# A nanobody against a Methylogaea oryzae carrier domain

The starting design was a nanobody that sat against a mostly helical face of a carrier domain-containing protein from Methylogaea oryzae. CDR1 and CDR2 made most of the contacts, with a little help from CDR3.

Target, possibly one domain of the full protein: MKEEILAKVAEYIINAGDLKLKPEEVTENLSLKDDLDLDSVGSLTAIMDLEEHYDIVVEDKQLLGLQTVGDVVALIESGLAAKS

Starting nanobody: QVQLQESGGGLVQAGGSLRLTCALSERTRSFFAVGWFRQPPGKEREFVASLIYRIDEAHYTDSVKGRFTISRDNAENTLYLQMNSLKTEDTAVYYCAASRSPNYDDPRAYGYWGQGTQVTVSS

Backbone model:
């Protein structure tokens, strides 16, 4: 489940930033800004697309302080857990 | 049915100030950006300022930086454009708009528009 979520998060991050990376190169420890050069618009794009894909709701306050790919994975895990 | 209504336009002398207001009929979390565009006489509609709705991050076209400020109230149903140090080239019809697209400075990406309010800056 988490490995599948990471793969999907990586796909959406790559798409949002138009990155030249394979999904397996996007690990949880990578910084969105410093390692992936993904700005706030790109990060929000990825998260809003993930919200639609998983049919979950991320609260705006949860968007603050996101720094790593792992932070995004945790948001998605939390949103999916809230549905069940 | 999102409706946007501008107000605050008018005639002002160069160096003066105006504050534009945009009332949105409904609040929605699905908007990416809300912003202001303008159409000068005989020209195409051009980007002025936008606010990335969910993170409250402002963006401006270069010619208005330091003079214009976009903001919203705490209720998040009202968007403002404070326009200071106005110049004759700021004369235009100003439009409030909302978008679900990350292309926050492209008028073609905006699907919801107000009726426009005239701003005229005299020398």
């Amino acid at each position: 489940m988490k490995e599948e979520i990471l793969a999907k998060v990586a796909e959406y991050i790559i798409n949002a930033g138009d990155l030249k990376l394979k999904p397996e190169e996007v690990t949880e420890n990578l910084s969105l800004k410093d390692d992936l050069d993904l700005d706030s618009v790109g990060s929000l794009t990825a998260i809003m697309d993930l919200e639609e894909h998983y049919d979950i709701v991320v609260e705006d306050k949860q968007l603050l302080g996101l720094q790593t790919v792992g932070d995004v994975v945790a948001l998605i895990e939390s949103g999916l857990a809230a549905k069940s | 049915q999102v409706q946007l209504q501008e107000s605050g336009g008018g005639l002002v002398q160069a160096g003066g100030s105006l504050r534009l207001t945009c009332a949105l009929s409904e609040r929605t979390r699905s908007f990416f950006a809300v912003g202001w565009f303008r159409q000068p006489p005989g020209k195409e509609r051009e980007f002025v300022a936008s606010l990335i709705y969910r993170i409250d991050e402002a963006h401006y076209t270069d010619s208005v930086k330091g003079r214009f400020t976009i903001s919203r109230d705490n209720a998040e149903n009202t968007l403002y454009l404070q326009m200071n140090s106005l110049k004759t080239e700021d004369t235009a019809v100003y439009y409030c708009a909302a978008s679900r697209s990350p292309n926050y400075d492209d008028p073609r990406a905006y699907g919801y528009w107000g009726q426009g309010t005239q701003v005229t800056v005299s020398s």

Numbering here is sequential along each chain and follows no antibody scheme. In CDR1, the binder's Phe32 lay across a largely nonpolar patch of target Val41, Leu44, Thr45 and Met48, while its Arg29 formed a salt bridge with target Asp60. In CDR2, Arg54 paired with the target's Glu51 and Asp60, hydrogen-bonded to its Val58 backbone, and rested against its Leu44, Asp60 and Leu63. Binder Ile55 covered target Ser40 and Leu63, and binder Glu57 hydrogen-bonded to that same serine. From CDR3, Tyr104 leaned on target Val41.

Nothing was measured in the lab: every structure and every outcome came from computational prediction.

## The CDR loops on the helical face

The first candidate, F32R/I52M, was a far poorer predicted binder than the parent sequence. Binder Phe32 had covered the nonpolar patch and Ile52 had grazed target Leu44, but the variant could not be placed reliably. A charged arginine plausibly suited that patch badly, though the methionine may have contributed.

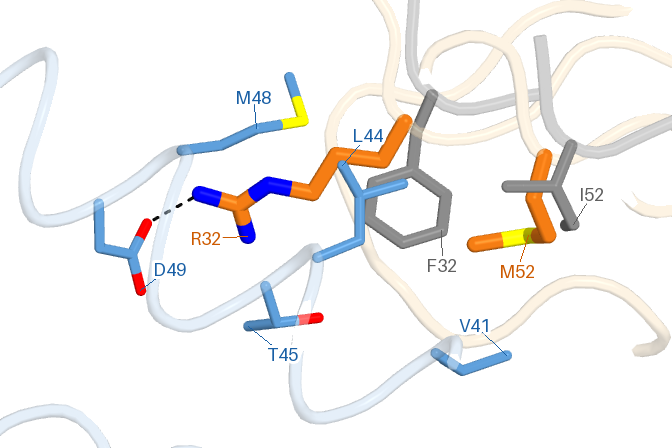
F32R/I52M beside target Val41, Leu44, Thr45, Met48 and Asp49, with old side chains in gray, new ones in orange and target residues in blue. Only one of the repeated predictions is pictured each time, with dashes for its possible hydrogen bonds; only those that persist from model to model count as bonds in the text.

With R54V/P102N, computed binding went down sharply, and no dependable pose emerged. Valine has neither the charge nor the reach to replace the arginine's links to target Glu51, Asp60 and Val58. Binder Pro102 had only brushed target Val41 and Thr45, making R54V the likelier cause, although the pair did not isolate it.

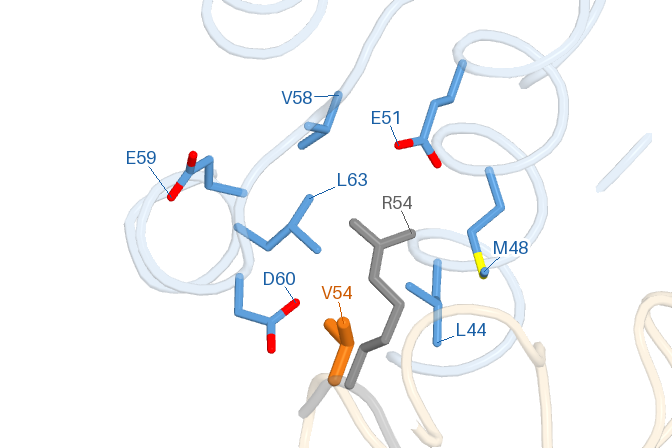
R54V among target residues including Leu44, Glu51, Val58, Asp60 and Leu63.

F32W/I55Y underperformed badly in silico. Both edits enlarged side chains that already lay against the target, one on the Val41 to Met48 patch and the other on Ser40 and Leu63. Crowding was a reasonable guess, but there was no trustworthy complex in which to check it.

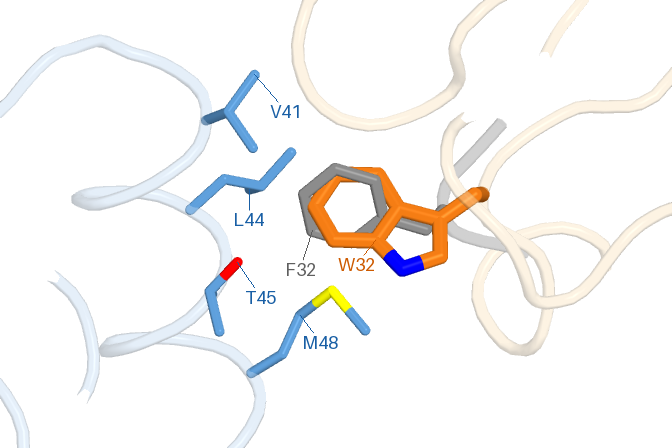
F32W next to target Val41, Leu44, Thr45 and Met48.

E57Y alone was predicted to impair binding severely. The binder's glutamate had hydrogen-bonded to target Ser40, and with tyrosine the nanobody's placement became uncertain. Tyrosine can hydrogen-bond too, but its hydroxyl sits beyond a bulky, rigid ring that probably could not reproduce the geometry.

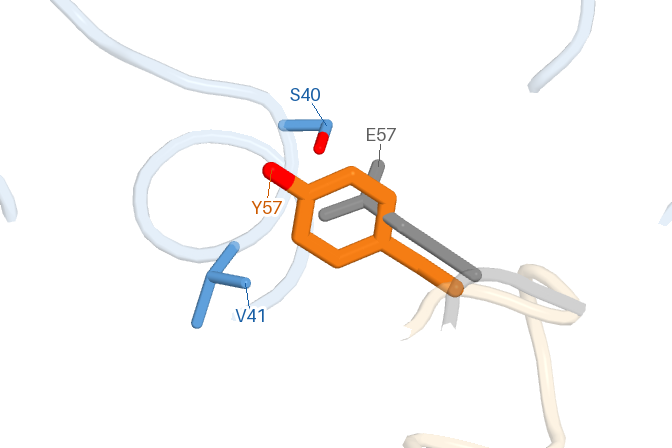
E57Y with target Ser40 and Val41.

## Position 32 and the patch around target Met48

R29S/F32L was a poorer predicted binder than the parent sequence. Binder Ser29 made no lasting contact where arginine had paired with target Asp60, and Leu32 retained only Met48 of the target patch. Leucine was still hydrophobic, but apparently could not span the surface as the flat ring had. Either loss could have mattered.

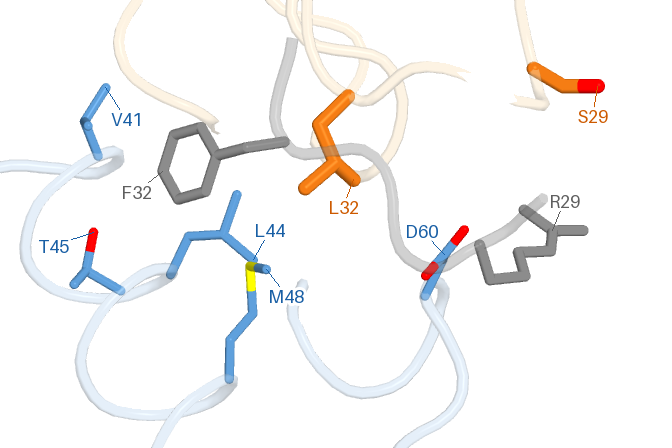
R29S/F32L with target Val41, Leu44, Thr45, Met48 and Asp60.

Computed binding also went down with F32P. Binder Pro32 reached only target Met48, and the pose shifted, bringing Pro102 of CDR3 against target Leu44 and Met48. Those new contacts did not appear to make up for the missing ring, and this single edit showed that Phe32 mattered in its own right.

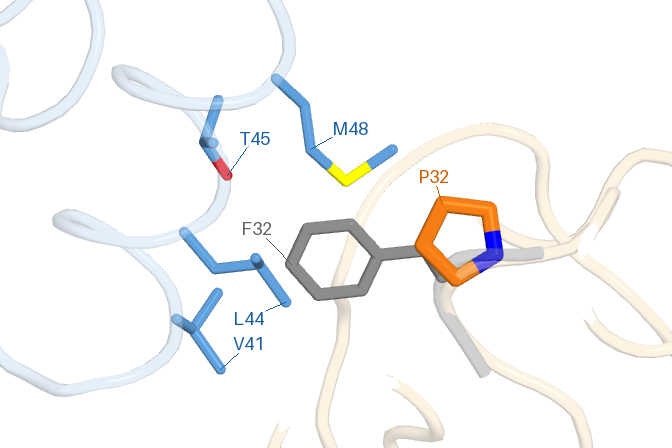
F32P beside target Val41, Leu44, Thr45 and Met48.

The F32Y/P102S candidate underperformed by a wide margin in silico and had no convincing docked arrangement. Tyrosine adds only a hydroxyl to phenylalanine, but burying one without a partner is costly. Serine might also have loosened CDR3 where the proline had skimmed target Val41 and Thr45, so the cause stayed unresolved.

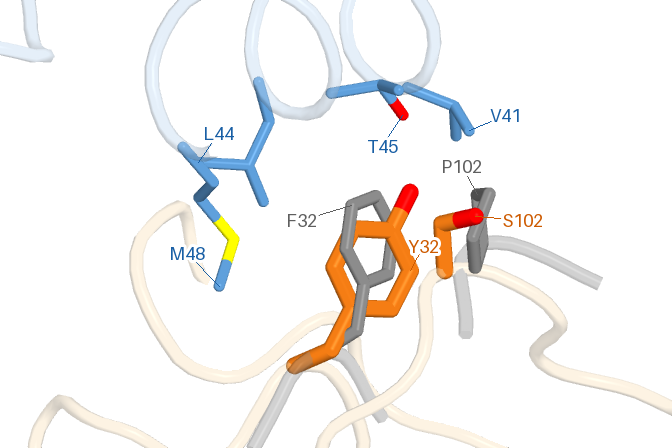
F32Y/P102S near target Val41, Leu44, Thr45 and Met48.

## The polar contacts and their neighbours

R54T, made alone, was predicted to impair binding greatly. The variant had no reliable pose. Threonine is polar but short and neutral, so the result suggested that the site needed a long, positive side chain to join target Glu51 and Asp60. That reading also fitted the earlier valine.

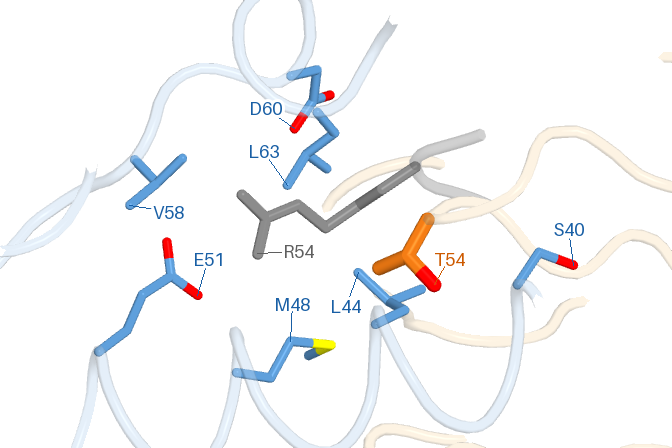
R54T laid onto the parent's pose, with target residues including Glu51, Val58, Asp60 and Leu63.

F31M/E57Y was a much poorer predicted binder, again without a credible complex. Binder Phe31 had made only glancing contact with target Met48, whereas Glu57 had supplied the hydrogen bond to target Ser40. E57Y had already caused a large drop alone, so little could be learned about Met31.

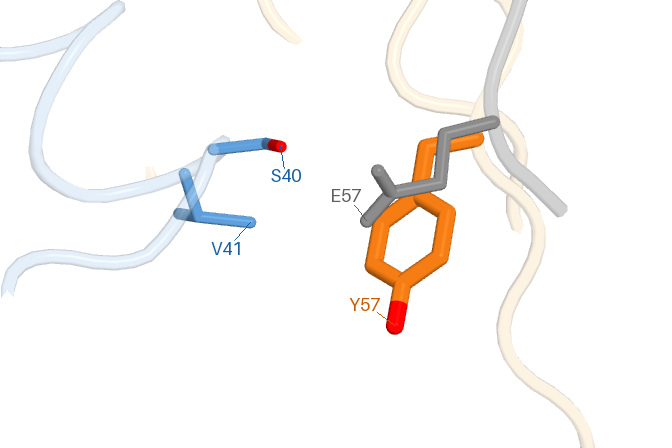
E57Y shown against target Ser40 and Val41.

For R29S/F32W, computed binding fell steeply. The edits removed the charge that had paired with target Asp60 and enlarged the ring on the nonpolar patch, leaving the pose uncertain. R29S had also accompanied F32L in a milder loss, which suggested that position 32 tolerated extra bulk less well than a smaller side chain.

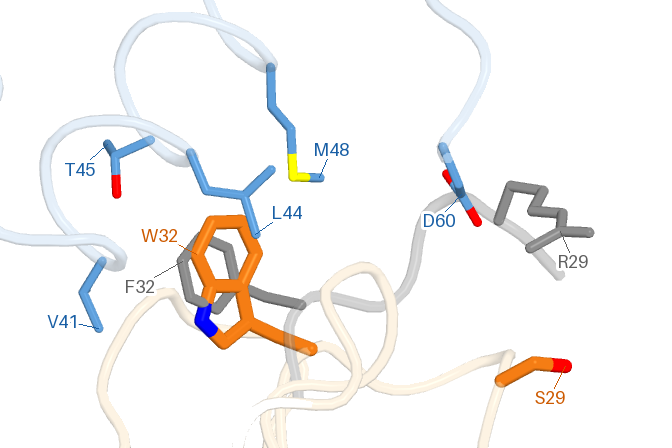
R29S/F32W with target Val41, Leu44, Thr45, Met48 and Asp60.

R29Q/I55V strongly underperformed the parent sequence in silico. Both edits were chemically modest, yet no reliable placement remained. Glutamine could not form the salt bridge to target Asp60, and valine offered one carbon less to target Ser40 and Leu63, but their effects could not be separated. The starting design was still the parent sequence.

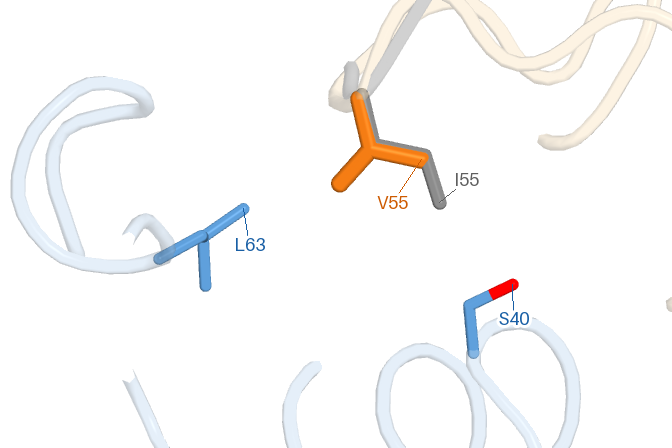
I55V beside target Ser40 and Leu63.

## The rim of CDR1 and CDR2

F31L/A58P outperformed the starting design in silico and became the parent sequence. Binder Leu31 grazed target Met48 just as phenylalanine had, and binder position 58 made no stable contact before or after. Elsewhere, binder Arg29 gained packing against target Val57, while binder Ile55 lost its packing against target Ser40. The contacts did not clearly explain the gain. Proline may have stiffened CDR2, but neither edit was tested alone.

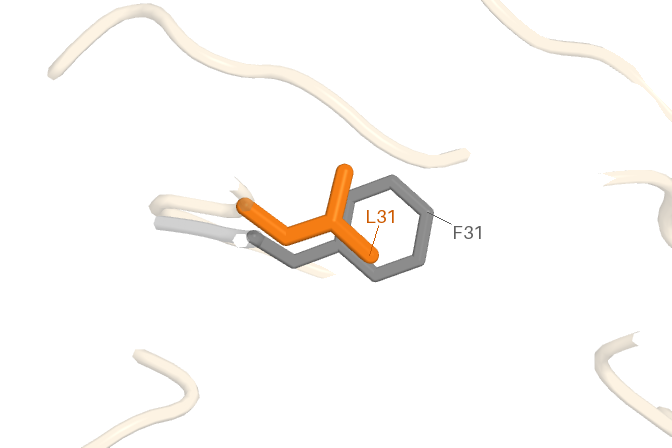
F31L, with no target residue near enough to be drawn.

Adding S30L/I55H gave a far poorer predicted binder, and both edits were dropped. Binder Ser30 had lightly touched target Met48, and Ile55 had rested on target Leu63. The variant could not be positioned with confidence. A polar histidine ring was plausibly a poor partner for that leucine, though added bulk at position 30 may also have hurt.

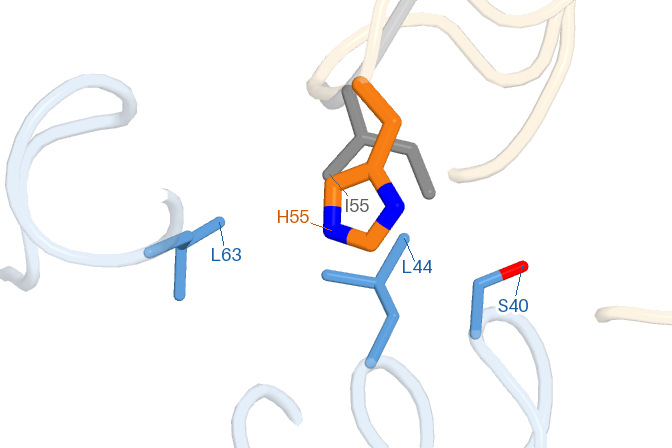
I55H with target Ser40, Leu44 and Leu63.

Y53W was predicted to improve binding and was carried forward. Neither tyrosine nor tryptophan held a persistent contact with the target, so the contacts gave no explanation. The larger ring might have supported the loop that presented the binder's adjacent Arg54.

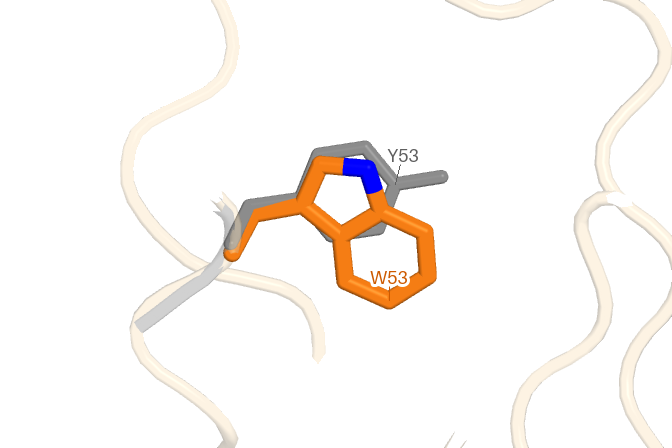
Y53W, with no target residue within drawing range.

With H59L, computed binding went down, so histidine stayed. Binder His59 had made no consistent contact, and leucine just reached target Val41. That faint new contact did not account for the loss, which may have reflected a role for histidine within the nanobody.

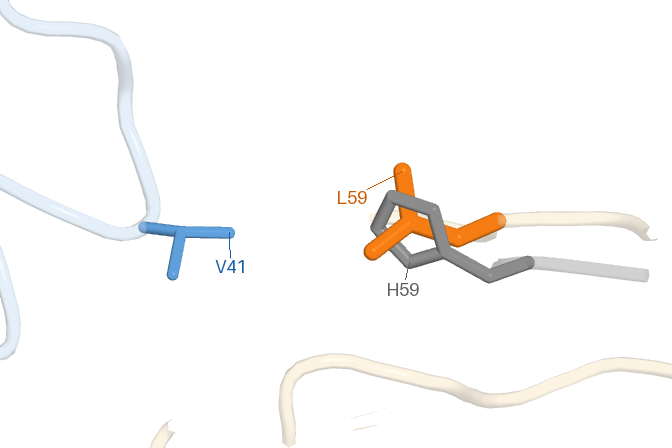
H59L near target Val41.

I52M/E57V underperformed in silico and was not kept. In the parent sequence, binder Ile52 now lay against target Val41. Methionine extended this to target Ser40 and Leu44, and binder Ile55 also gained contact with that leucine. However, binder Val57 only brushed target Ser40, where glutamate had made a hydrogen bond. The added packing may have failed to repay that lost bond, consistent with E57Y, although methionine could have carried its own cost.

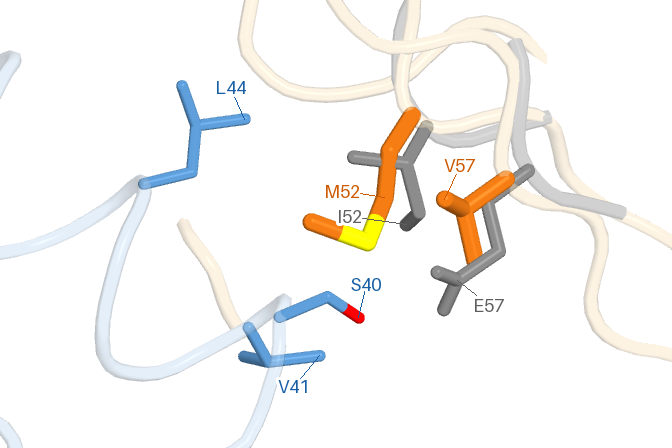
I52M/E57V with target Ser40, Val41 and Leu44.

T28I/D56V was a better predicted binder than the parent sequence, and both edits were kept. Neither position engaged the target steadily before or after. Binder Arg29 lost its packing against target Val57, along with a salt bridge to target Glu51 present in the parent, so the contacts did not explain the gain. Removing a negative charge might have helped against this acidic target, but D56V was never isolated.

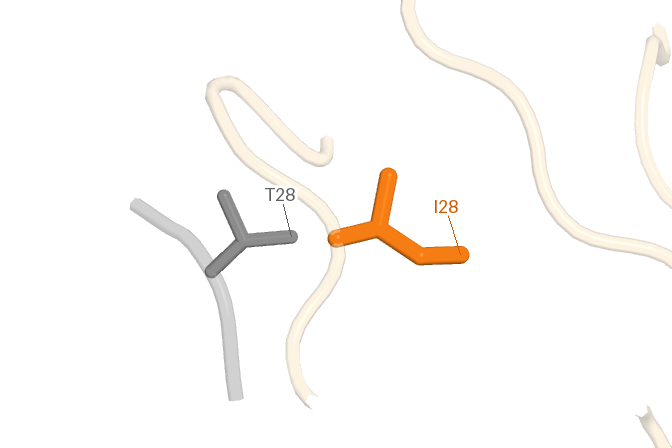
T28I, with no target residue close enough to appear.

## The whole interface

The best design carried T28I/F31L/Y53W/D56V/A58P. It was a far better predicted binder than the start, and its interface was modelled with confidence.

Final nanobody: QVQLQESGGGLVQAGGSLRLTCALSERIRSLFAVGWFRQPPGKEREFVASLIWRIVEPHYTDSVKGRFTISRDNAENTLYLQMNSLKTEDTAVYYCAASRSPNYDDPRAYGYWGQGTQVTVSS

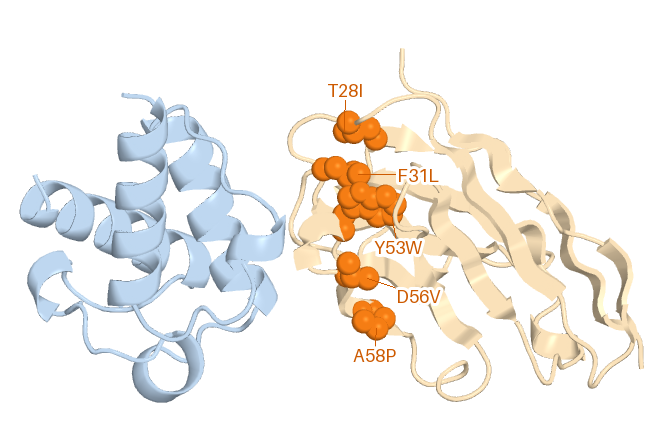
The whole final complex, with the target in pale blue, the binder in pale orange and side chains that differ from the start as orange spheres.

The predictions favored phenylalanine at binder position 32, spanning target Val41, Leu44, Thr45 and Met48. At 54 they favored a long, positive arginine that bridged target Glu51 and Asp60 and reached the target's Val58 backbone, and at 57 a glutamate hydrogen-bonded to target Ser40. A single edit supported each of these preferences. Hydrophobic packing completed the interface, with binder Ile52 and Tyr104 on target Val41 and binder Ile55 on target Leu63. That evidence was weaker, since the isoleucines were changed only alongside other edits and Tyr104 was never varied.

The changes to avoid, as modelled, were smaller, bulkier or more polar side chains at binder position 32, short neutral ones at 54, and aromatic or aliphatic replacements at 57. More contact did not by itself raise computed binding. The predictions favored keeping the central side chains intact and editing nearby loop positions with little or no target contact, though H59L showed that even those could carry a cost.